# Mutating a nanobody against a bacterial ABM domain-containing protein

Target, a bacterial ABM domain-containing protein: MSGQQVTVTARLKVKQGLEDRLREEFEPVIALTRSEDGCINYDLHQSIEDPSLFLLHENWASQAILDLHLQQPYIRALGAKAEEFLVEPPEVKLWQQIVNN

Starting nanobody (VHH): EVQLVESGGGLVQAGGSLRLSCAASGRLSFFGAVGWFRQAPGKERTFVARIRVKSGNTYYADSVKGRFTISRDNAKNTVYLQMNSLKPEDTAIYYCAAQWMSGDYPLFSYWGQGTQVTVSS

The predicted pose of the binder on its target:
């Protein structure tokens, strides 16, 4: 396999009362993203303690594939609307899994 | 739609200065980072400088360190590139770009249409 798998976490803080808006905006994005070649998982989570806090946990077959995902029209469209329902830009971090065999 | 509009390009003699501006249609503070890239004729687009909007931290390509300064004015929704000690090899179309995400990811999702900078010897 060329390229090393990359894990992504994205932390999203939604404006008070717009939690359902975030879920609605992400519903089609999740479906489209999971159909992309090299998307291993794309899972949205809501914080148990703070309903306005969400986490995307993702794995991609390579950095290059993640780059293609982030340039998709539906990701760019989501970014253009994000200020309407998020209090701040999503915080994105990249990780490499430590394999323990 | 996110719109980024560059201005301030032009013709300048070597050793001169120009200041580029990038005006954003949304709040500048809602981007994770804003940066400048350039593309010379027949070449790939290359990184010039970026500023992380929240922290103010700046990063520069080696070829421009000490000569170019990126800055921002949140009240005007504008990012600037001050280009000093210009050289003919700085001749390029300069593009403004923005990341709507914060954190470690380097890729820019939104791009302006570019402004030409020509440095004559």
């Amino acid at each position: 396999m060329s390229g090393q798998q990359v894990t992504v976490t994205a932390r999203l803080k939604v404006k008070q009362g717009l939690e359902d808006r975030l879920r609605e905006e992400f519903e089609p994005v999740i479906a489209l993203t999971r159909s992309e070649d090299g998307c291993i998982n794309y899972d949205l989570h809501q914080s148990i303690e703070d309903p306005s806090l969400f986490l995307l946990h993702e794995n991609w077959a390579s950095q290059a594939i993640l780059d293609l995902h982030l340039q998709q029209p539906y990701i760019r469209a989501l970014g253009a609307k994000a200020e309407e329902f998020l209090v701040e830009p999503p915080e994105v971090k990249l990780w490499q899994q430590i394999v323990n065999n | 739609e996110v719109q980024l509009v560059e201005s301030g390009g032009g013709l300048v003699q070597a050793g001169g200065s120009l200041r580029l501006s990038c005006a954003a249609s949304g709040r500048l503070s809602f981007f994770g980072a804003v940066g400048w890239f350039r593309q010379a004729p027949g070449k790939e687009r290359t990184f010039v400088a970026r500023i992380r909007v929240k922290s103010g931290n700046t990063y520069y390509a080696d070829s421009v360190k000490g000569r170019f300064t990126i800055s921002r004015d949140n009240a005007k929704n504008t990012v600037y590139l001050q280009m000093n000690s210009l050289k003919p090899e700085d001749t390029a179309i300069y593009y403004c770009a923005a990341q709507w995400m914060s954190g470690d990811y380097p890729l820019f999702s939104y791009w302006g249409q570019g402004t030409q900078v020509t440095v004559s010897s």

The site combined a helical surface (including L66, D67, L70, R76, A80 and E83), a loop from L86 to P90, and a strand carrying V92 and L94. The nanobody's CDR1 lay against E83 and the loop, while CDR3 spanned the helices and strand. Numbering is sequential along each chain, with no antibody scheme applied.

All structures and binding effects here are computational predictions, not experimental findings. Each round mutated the best design so far, called the template, and was compared with it.

## Round 1: L107→F + Y110→R

If these mutations were made, binding would probably be compromised. In CDR3, L107 had rested against target D67 and Q71, while Y110 lay over R76 and G79 and hydrogen-bonded to the backbone of R76 and A80. The variant could not be placed reliably. An arginine beside target R76 may have met charge repulsion, although the phenylalanine could also have contributed. The starting design remained the template.

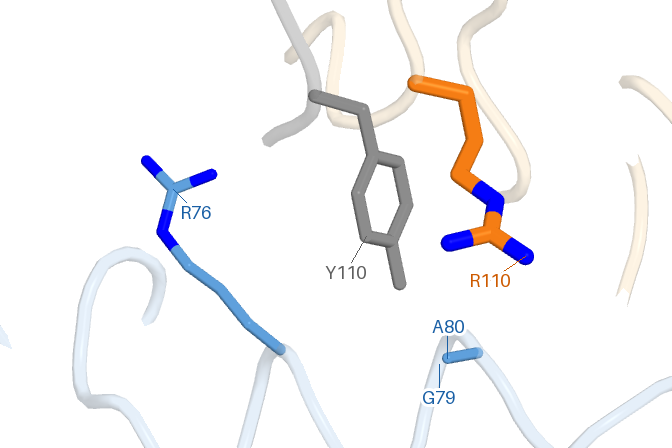
Y110→R near target R76, G79 and A80, with the old side chain gray, the new one orange and target residues blue. In every panel, a dashed line is a polar contact in that particular model; the text counts only contacts that most of the models share.

## Round 2: P106→I + L107→Y

This pair was a predicted gain for binding. Y107 kept the leucine's contacts with target D67 and Q71, reached L70 and hydrogen-bonded to Q71, plausibly suiting a patch that mixes polar and nonpolar groups. Neither residue at binder position 106 touched the target consistently, though removing proline may have relaxed CDR3.

Elsewhere, binder Y105 reached Q63 and S109 gained a backbone hydrogen bond to R76, while W100 lost L78 and Y110 lost G79. Both mutations entered the template, with their separate contributions unknown.

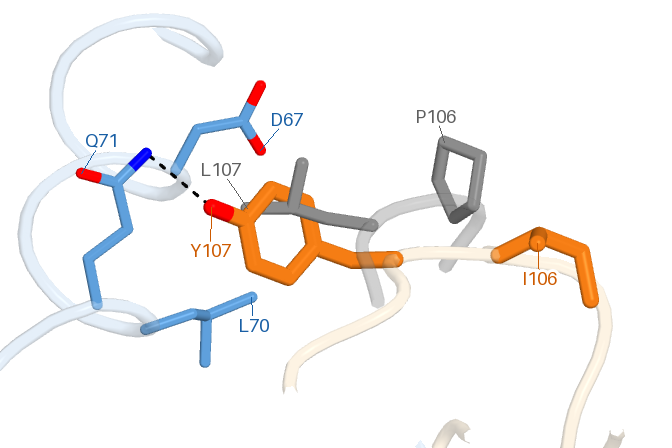
P106→I + L107→Y, shown with target D67, L70 and Q71.

## Round 3: R27→G + D104→K

In terms of predicted binding, this was a large step backward from the template. R27 in CDR1 had formed a salt bridge with target E83, which glycine cannot do. D104 in CDR3 had only grazed V92, but lysine reversed its charge. With no dependable structure for the variant, the cost could not be divided between them, and both were dropped.

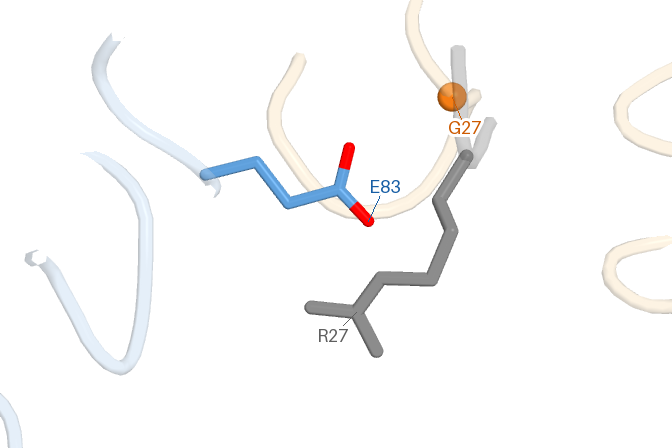
R27→G beside target E83.

## Round 4: M101→E + G103→F

With these CDR3 mutations, binding would probably be severely compromised. M101 had sat against target L70 and V92, nonpolar neighbors that offer little to a carboxylate. G103 had brushed E91 and V92, and phenylalanine would demand more room and restrict the backbone. Either could explain why no convincing complex emerged. The template was unchanged.

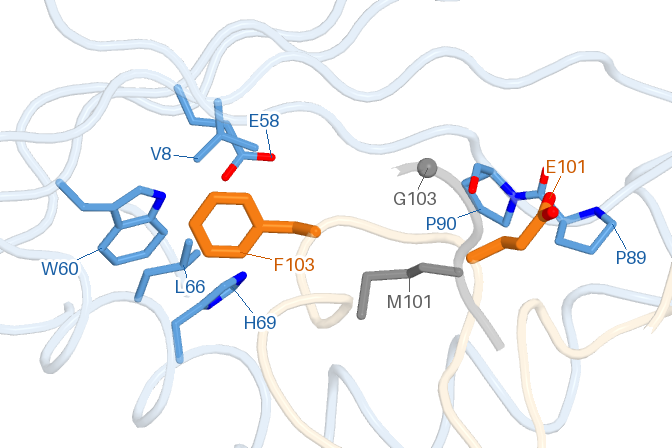
M101→E + G103→F overlaid on the template's pose, with target residues including L66, H69, P89 and P90.

## Round 5: F30→N + D104→K

This combination was a heavy predicted loss for binding and was discarded. The ring of F30 in CDR1 had nestled among target A82, E83, L86, E88 and P89. A small, polar asparagine would probably cover that surface poorly. However, the variant's placement was uncertain, and D104→K, near target V92, had also been part of round 3's loss.

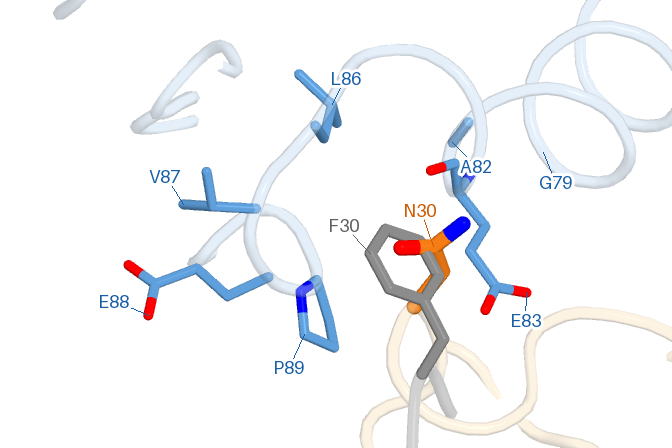
F30→N overlaid on the template's pose, with target A82, E83, L86 and P89.

## Round 6: F30→V + Y105→E

For predicted binding, this pair fell far behind the template, which stayed in place. Valine kept position 30 nonpolar but shortened its reach. Y105 in CDR3 had touched target Q63, L70 and L94 and hydrogen-bonded to D67, so glutamate would put a negative charge near both an acid and two leucines. These remain inferences, since the binding geometry was unresolved.

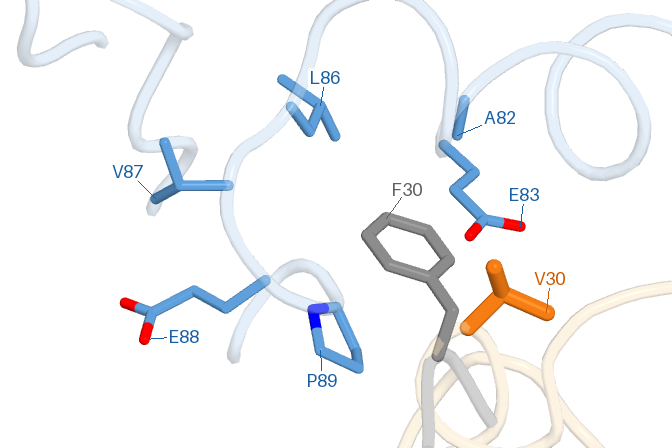
F30→V overlaid on the template's pose, with target A82, E83, L86 and P89.

## Round 7: F30→G + Y105→L

If both changes were made, binding would probably suffer badly. Glycine removed the side chain that had met target L86 and P89. Leucine at 105 might suit target L70 and L94, but it has no hydroxyl to offer D67. The model found no trustworthy arrangement after both aromatic rings were removed, and neither mutation was kept.

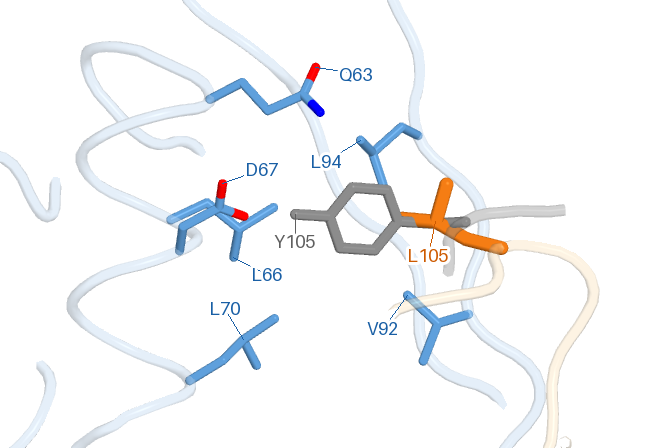
Y105→L overlaid on the template's pose, with target Q63, D67, L70 and L94.

## Round 8: S29→F + Y105→R

These mutations were a loss for predicted binding and were not retained. Arginine might seem a natural partner for target D67, yet R105 only skimmed L94, giving up the tyrosine's hydrogen bond and close packing. In CDR1, S29 had lightly touched P89, whereas F29 found no lasting contact.

The rest of the interface shifted too. Binder M101 left L70 and V92, and S102 exchanged its backbone pairing with P90 for a hydrogen bond to the V92 backbone. New contacts from F30 to V87 and from Y107 to V92 apparently did not compensate.

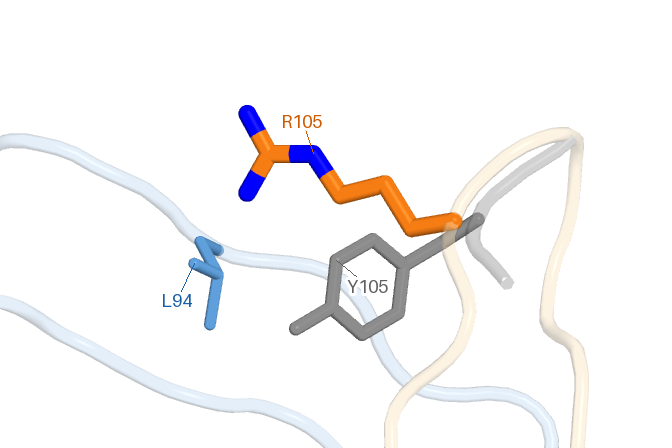
Y105→R near target L94, with the old binder overlaid on the new pose.

## Round 9: R27→D + F30→G

In binding terms, this was predicted to be a major step backward. Aspartate put a like charge where R27 had paired with target E83, and glycine removed the ring covering A82, L86 and P89. CDR1 probably lost both its electrostatic and its nonpolar hold, although no reliable complex was available to inspect. The template stood.

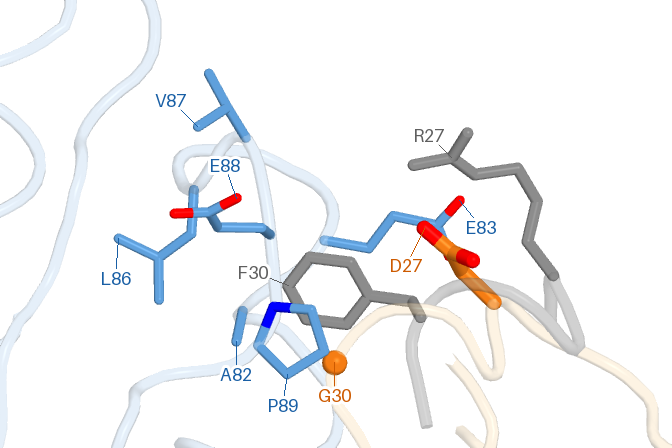
R27→D + F30→G overlaid on the template's pose, with target E83, L86 and P89.

## Round 10: F30→L + F31→L

With these two leucines, binding would probably be weakened. Of the target residues F30 had covered, L30 held only E83, while L31 grazed P89 much as F31 had. Binder R27 also lost its salt bridge and packing with E83, and framework V2 came away from A80. This suggested that hydrophobicity alone was insufficient and that the rings helped seat CDR1. Both phenylalanines stayed.

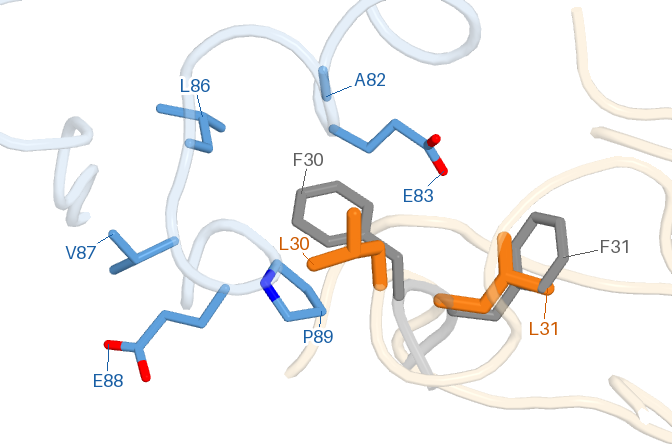
F30→L + F31→L, shown with target A82, E83, L86 and P89.

## Round 11: G32→L + S102→N

This pair was a large predicted loss for binding and was set aside. G32 in CDR1 had lain at the edge of target P89. S102 in CDR3 had hydrogen-bonded to the backbone of P90 and V92, where the loop enters the strand. Asparagine may have offered the wrong bonding geometry, or leucine may have disturbed CDR1. The uncertain structure could not distinguish these possibilities.

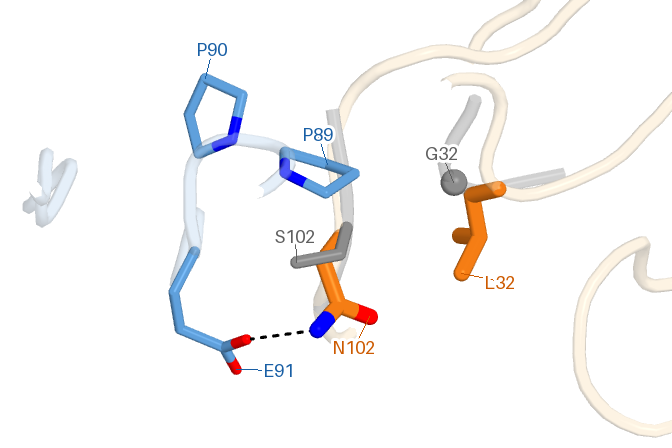
G32→L + S102→N, shown with target P89, P90 and E91.

## Round 12: F31→R + S102→K

For binding, these mutations were predicted to land well below the template, which was retained. F31 had made only glancing contact with target P89, though it may have supported the binder's own loops. Lysine replaced the short serine that bonded to the P90 backbone. The variant had no well-defined placement, so the nearby target acids E83 and E88 were apparently not enough to make this added positive charge useful.

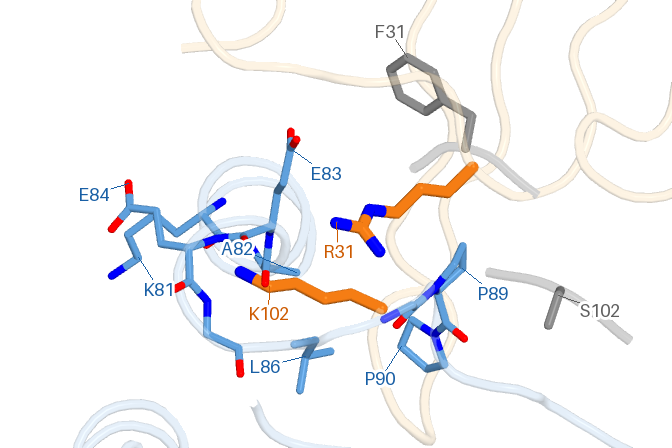
F31→R + S102→K overlaid on the template's pose, with target E83, E88, P89 and P90.

## Round 13: R27→N + F30→H

If this pair were introduced, binding would probably be greatly impaired. Asparagine could not reproduce the salt bridge to target E83. Histidine kept a ring at binder position 30, but a smaller and more polar one, perhaps less suited to L86 and P89. The complex could not be modelled with confidence, and neither change carried forward.

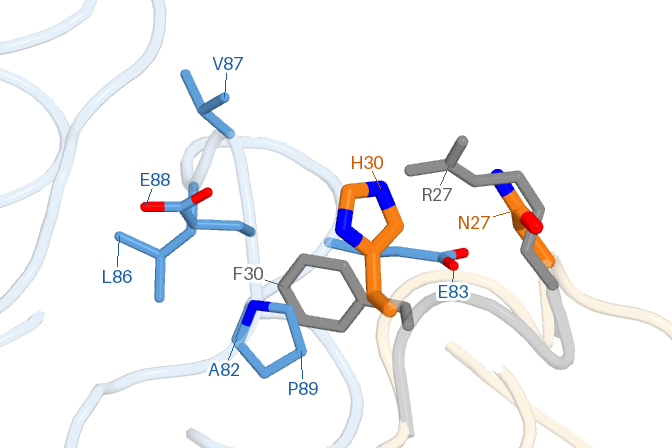
R27→N + F30→H, shown with target A82, E83, L86 and P89.

## Round 14: G26→E + S102→V

These changes were a steep loss for predicted binding and were left out. G26 had no regular target contact, but glycine's flexibility may have helped shape CDR1. Valine at 102 removed the serine hydroxyl and added branching beside the target backbone at P90 and V92. Without a credible bound structure, either explanation remained possible.

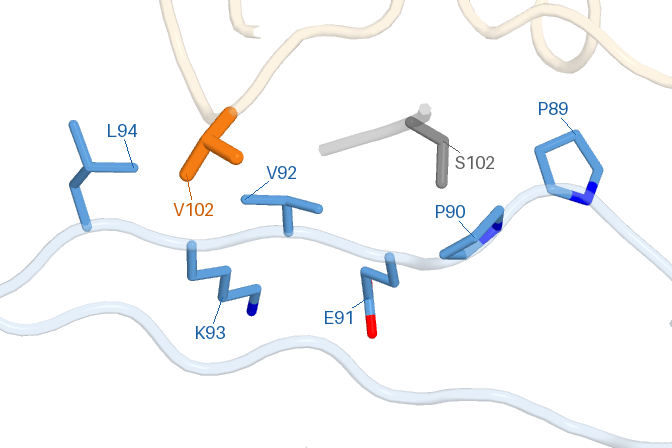
S102→V overlaid on the template's pose, with the target stretch from P89 to L94.

## Round 15: Y107→L + F108→I

In terms of predicted binding, this was an improvement over the template. Position 107 returned to leucine, but with different partners than at the start. It gave up target D67 and Q71, including the tyrosine's hydrogen bond, and lay against L70 and V92. I108 also reached L70, where F108 had made no consistent contact.

Binder M101 released L70 and V92, suggesting that the aliphatic pair had taken over this nonpolar patch. S102 lost its backbone pairing with P90 but gained a hydrogen bond to the V92 backbone. Y105 gained one to Q63, and framework E1 paired with the A80 backbone. Both mutations joined the template.

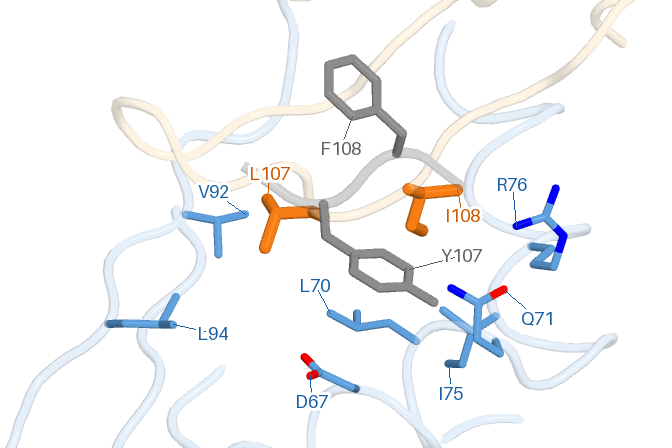
Y107→L + F108→I, shown with target D67, L70, Q71 and V92.

## Round 16: G32→D + W100→F

With these mutations, binding would probably be improved. W100 in CDR3 had contacted target A82 and P90. F100 kept P90 and traded A82 for G79 and P89, so the smaller ring may have fitted better between helix and loop. D32 only brushed P89, which the glycine no longer reached, and the contacts did not explain any benefit from its charge. Although binder Y105 lost its hydrogen bond to Q63, the pair became part of the template.

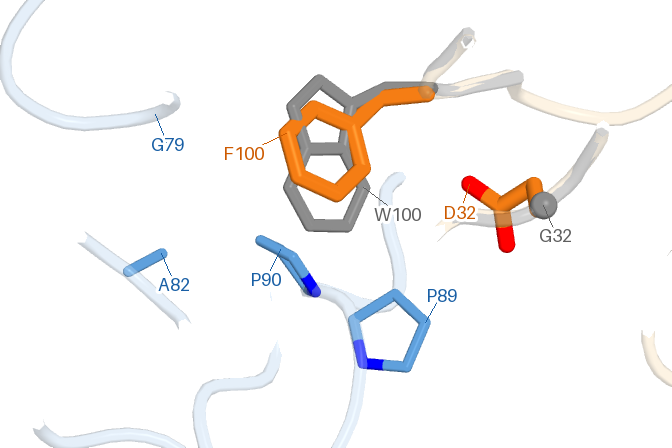
G32→D + W100→F, shown with target G79, A82, P89 and P90.

## Round 17: S102→Y + Y105→R

This pair was a predicted loss for binding and was not adopted. Y102 stretched along target V92, K93 and L94, hydrogen-bonding to the L94 backbone where serine had bonded to V92. Binder V2 also gained backbone pairing with A80. R105, however, touched only Q63, losing L94 and the hydrogen bond to D67. As in round 8, arginine seemed a poor substitute there, although Y102 was never tested alone.

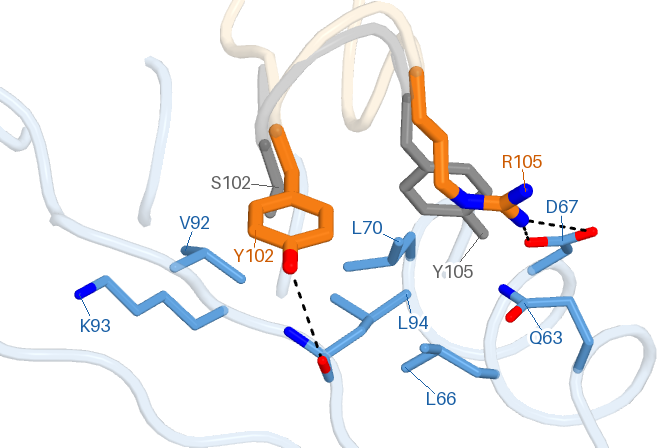
S102→Y + Y105→R, shown with target Q63, D67, V92, K93 and L94.

## The resulting design and the target's preferences

The best design came from round 16 and carried G32→D + W100→F + P106→I + F108→I, with L107 restored. It was predicted to bind far better than the starting nanobody, with a confidently modelled interface.

Final nanobody: EVQLVESGGGLVQAGGSLRLSCAASGRLSFFDAVGWFRQAPGKERTFVARIRVKSGNTYYADSVKGRFTISRDNAKNTVYLQMNSLKPEDTAIYYCAAQFMSGDYILISYWGQGTQVTVSS

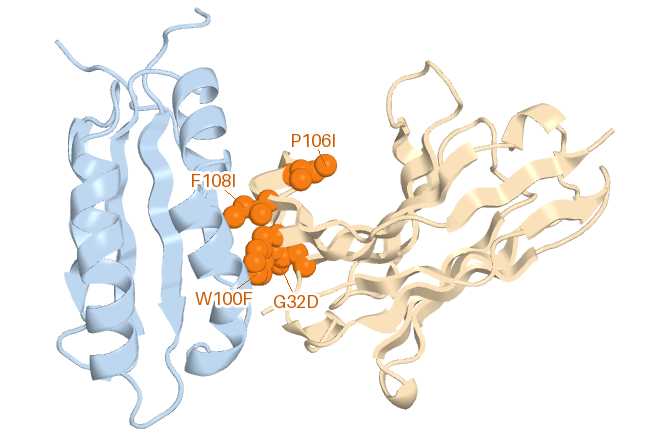
The final complex, with the target pale blue, the binder pale orange and side chains that differ from the start as orange spheres.

Every round changed two residues, so preferences at single positions are inferences. In CDR1, the predictions favor phenylalanine at 30 against target A82, L86 and P89, and arginine at 27 beside E83, held in the final model by packing and a backbone hydrogen bond rather than the original salt bridge.

In CDR3, they favor phenylalanine at 100 against target G79, P89 and P90, and serine at 102 bonding to the V92 backbone. Tyrosine suits 105, where it can both touch L94 and hydrogen-bond to D67. Aliphatic residues at 107 and 108 suit the patch around L70 and V92, while S109 and Y110 hold the helix at R76 and A80.

The predictions argue against smaller or polar residues at binder position 30, against losing R27, and against charged replacements at 101, 102, 105 or 110. Despite its exposed acids, this target appears to want well-fitted nonpolar side chains supported by hydrogen bonds, many of them to its backbone.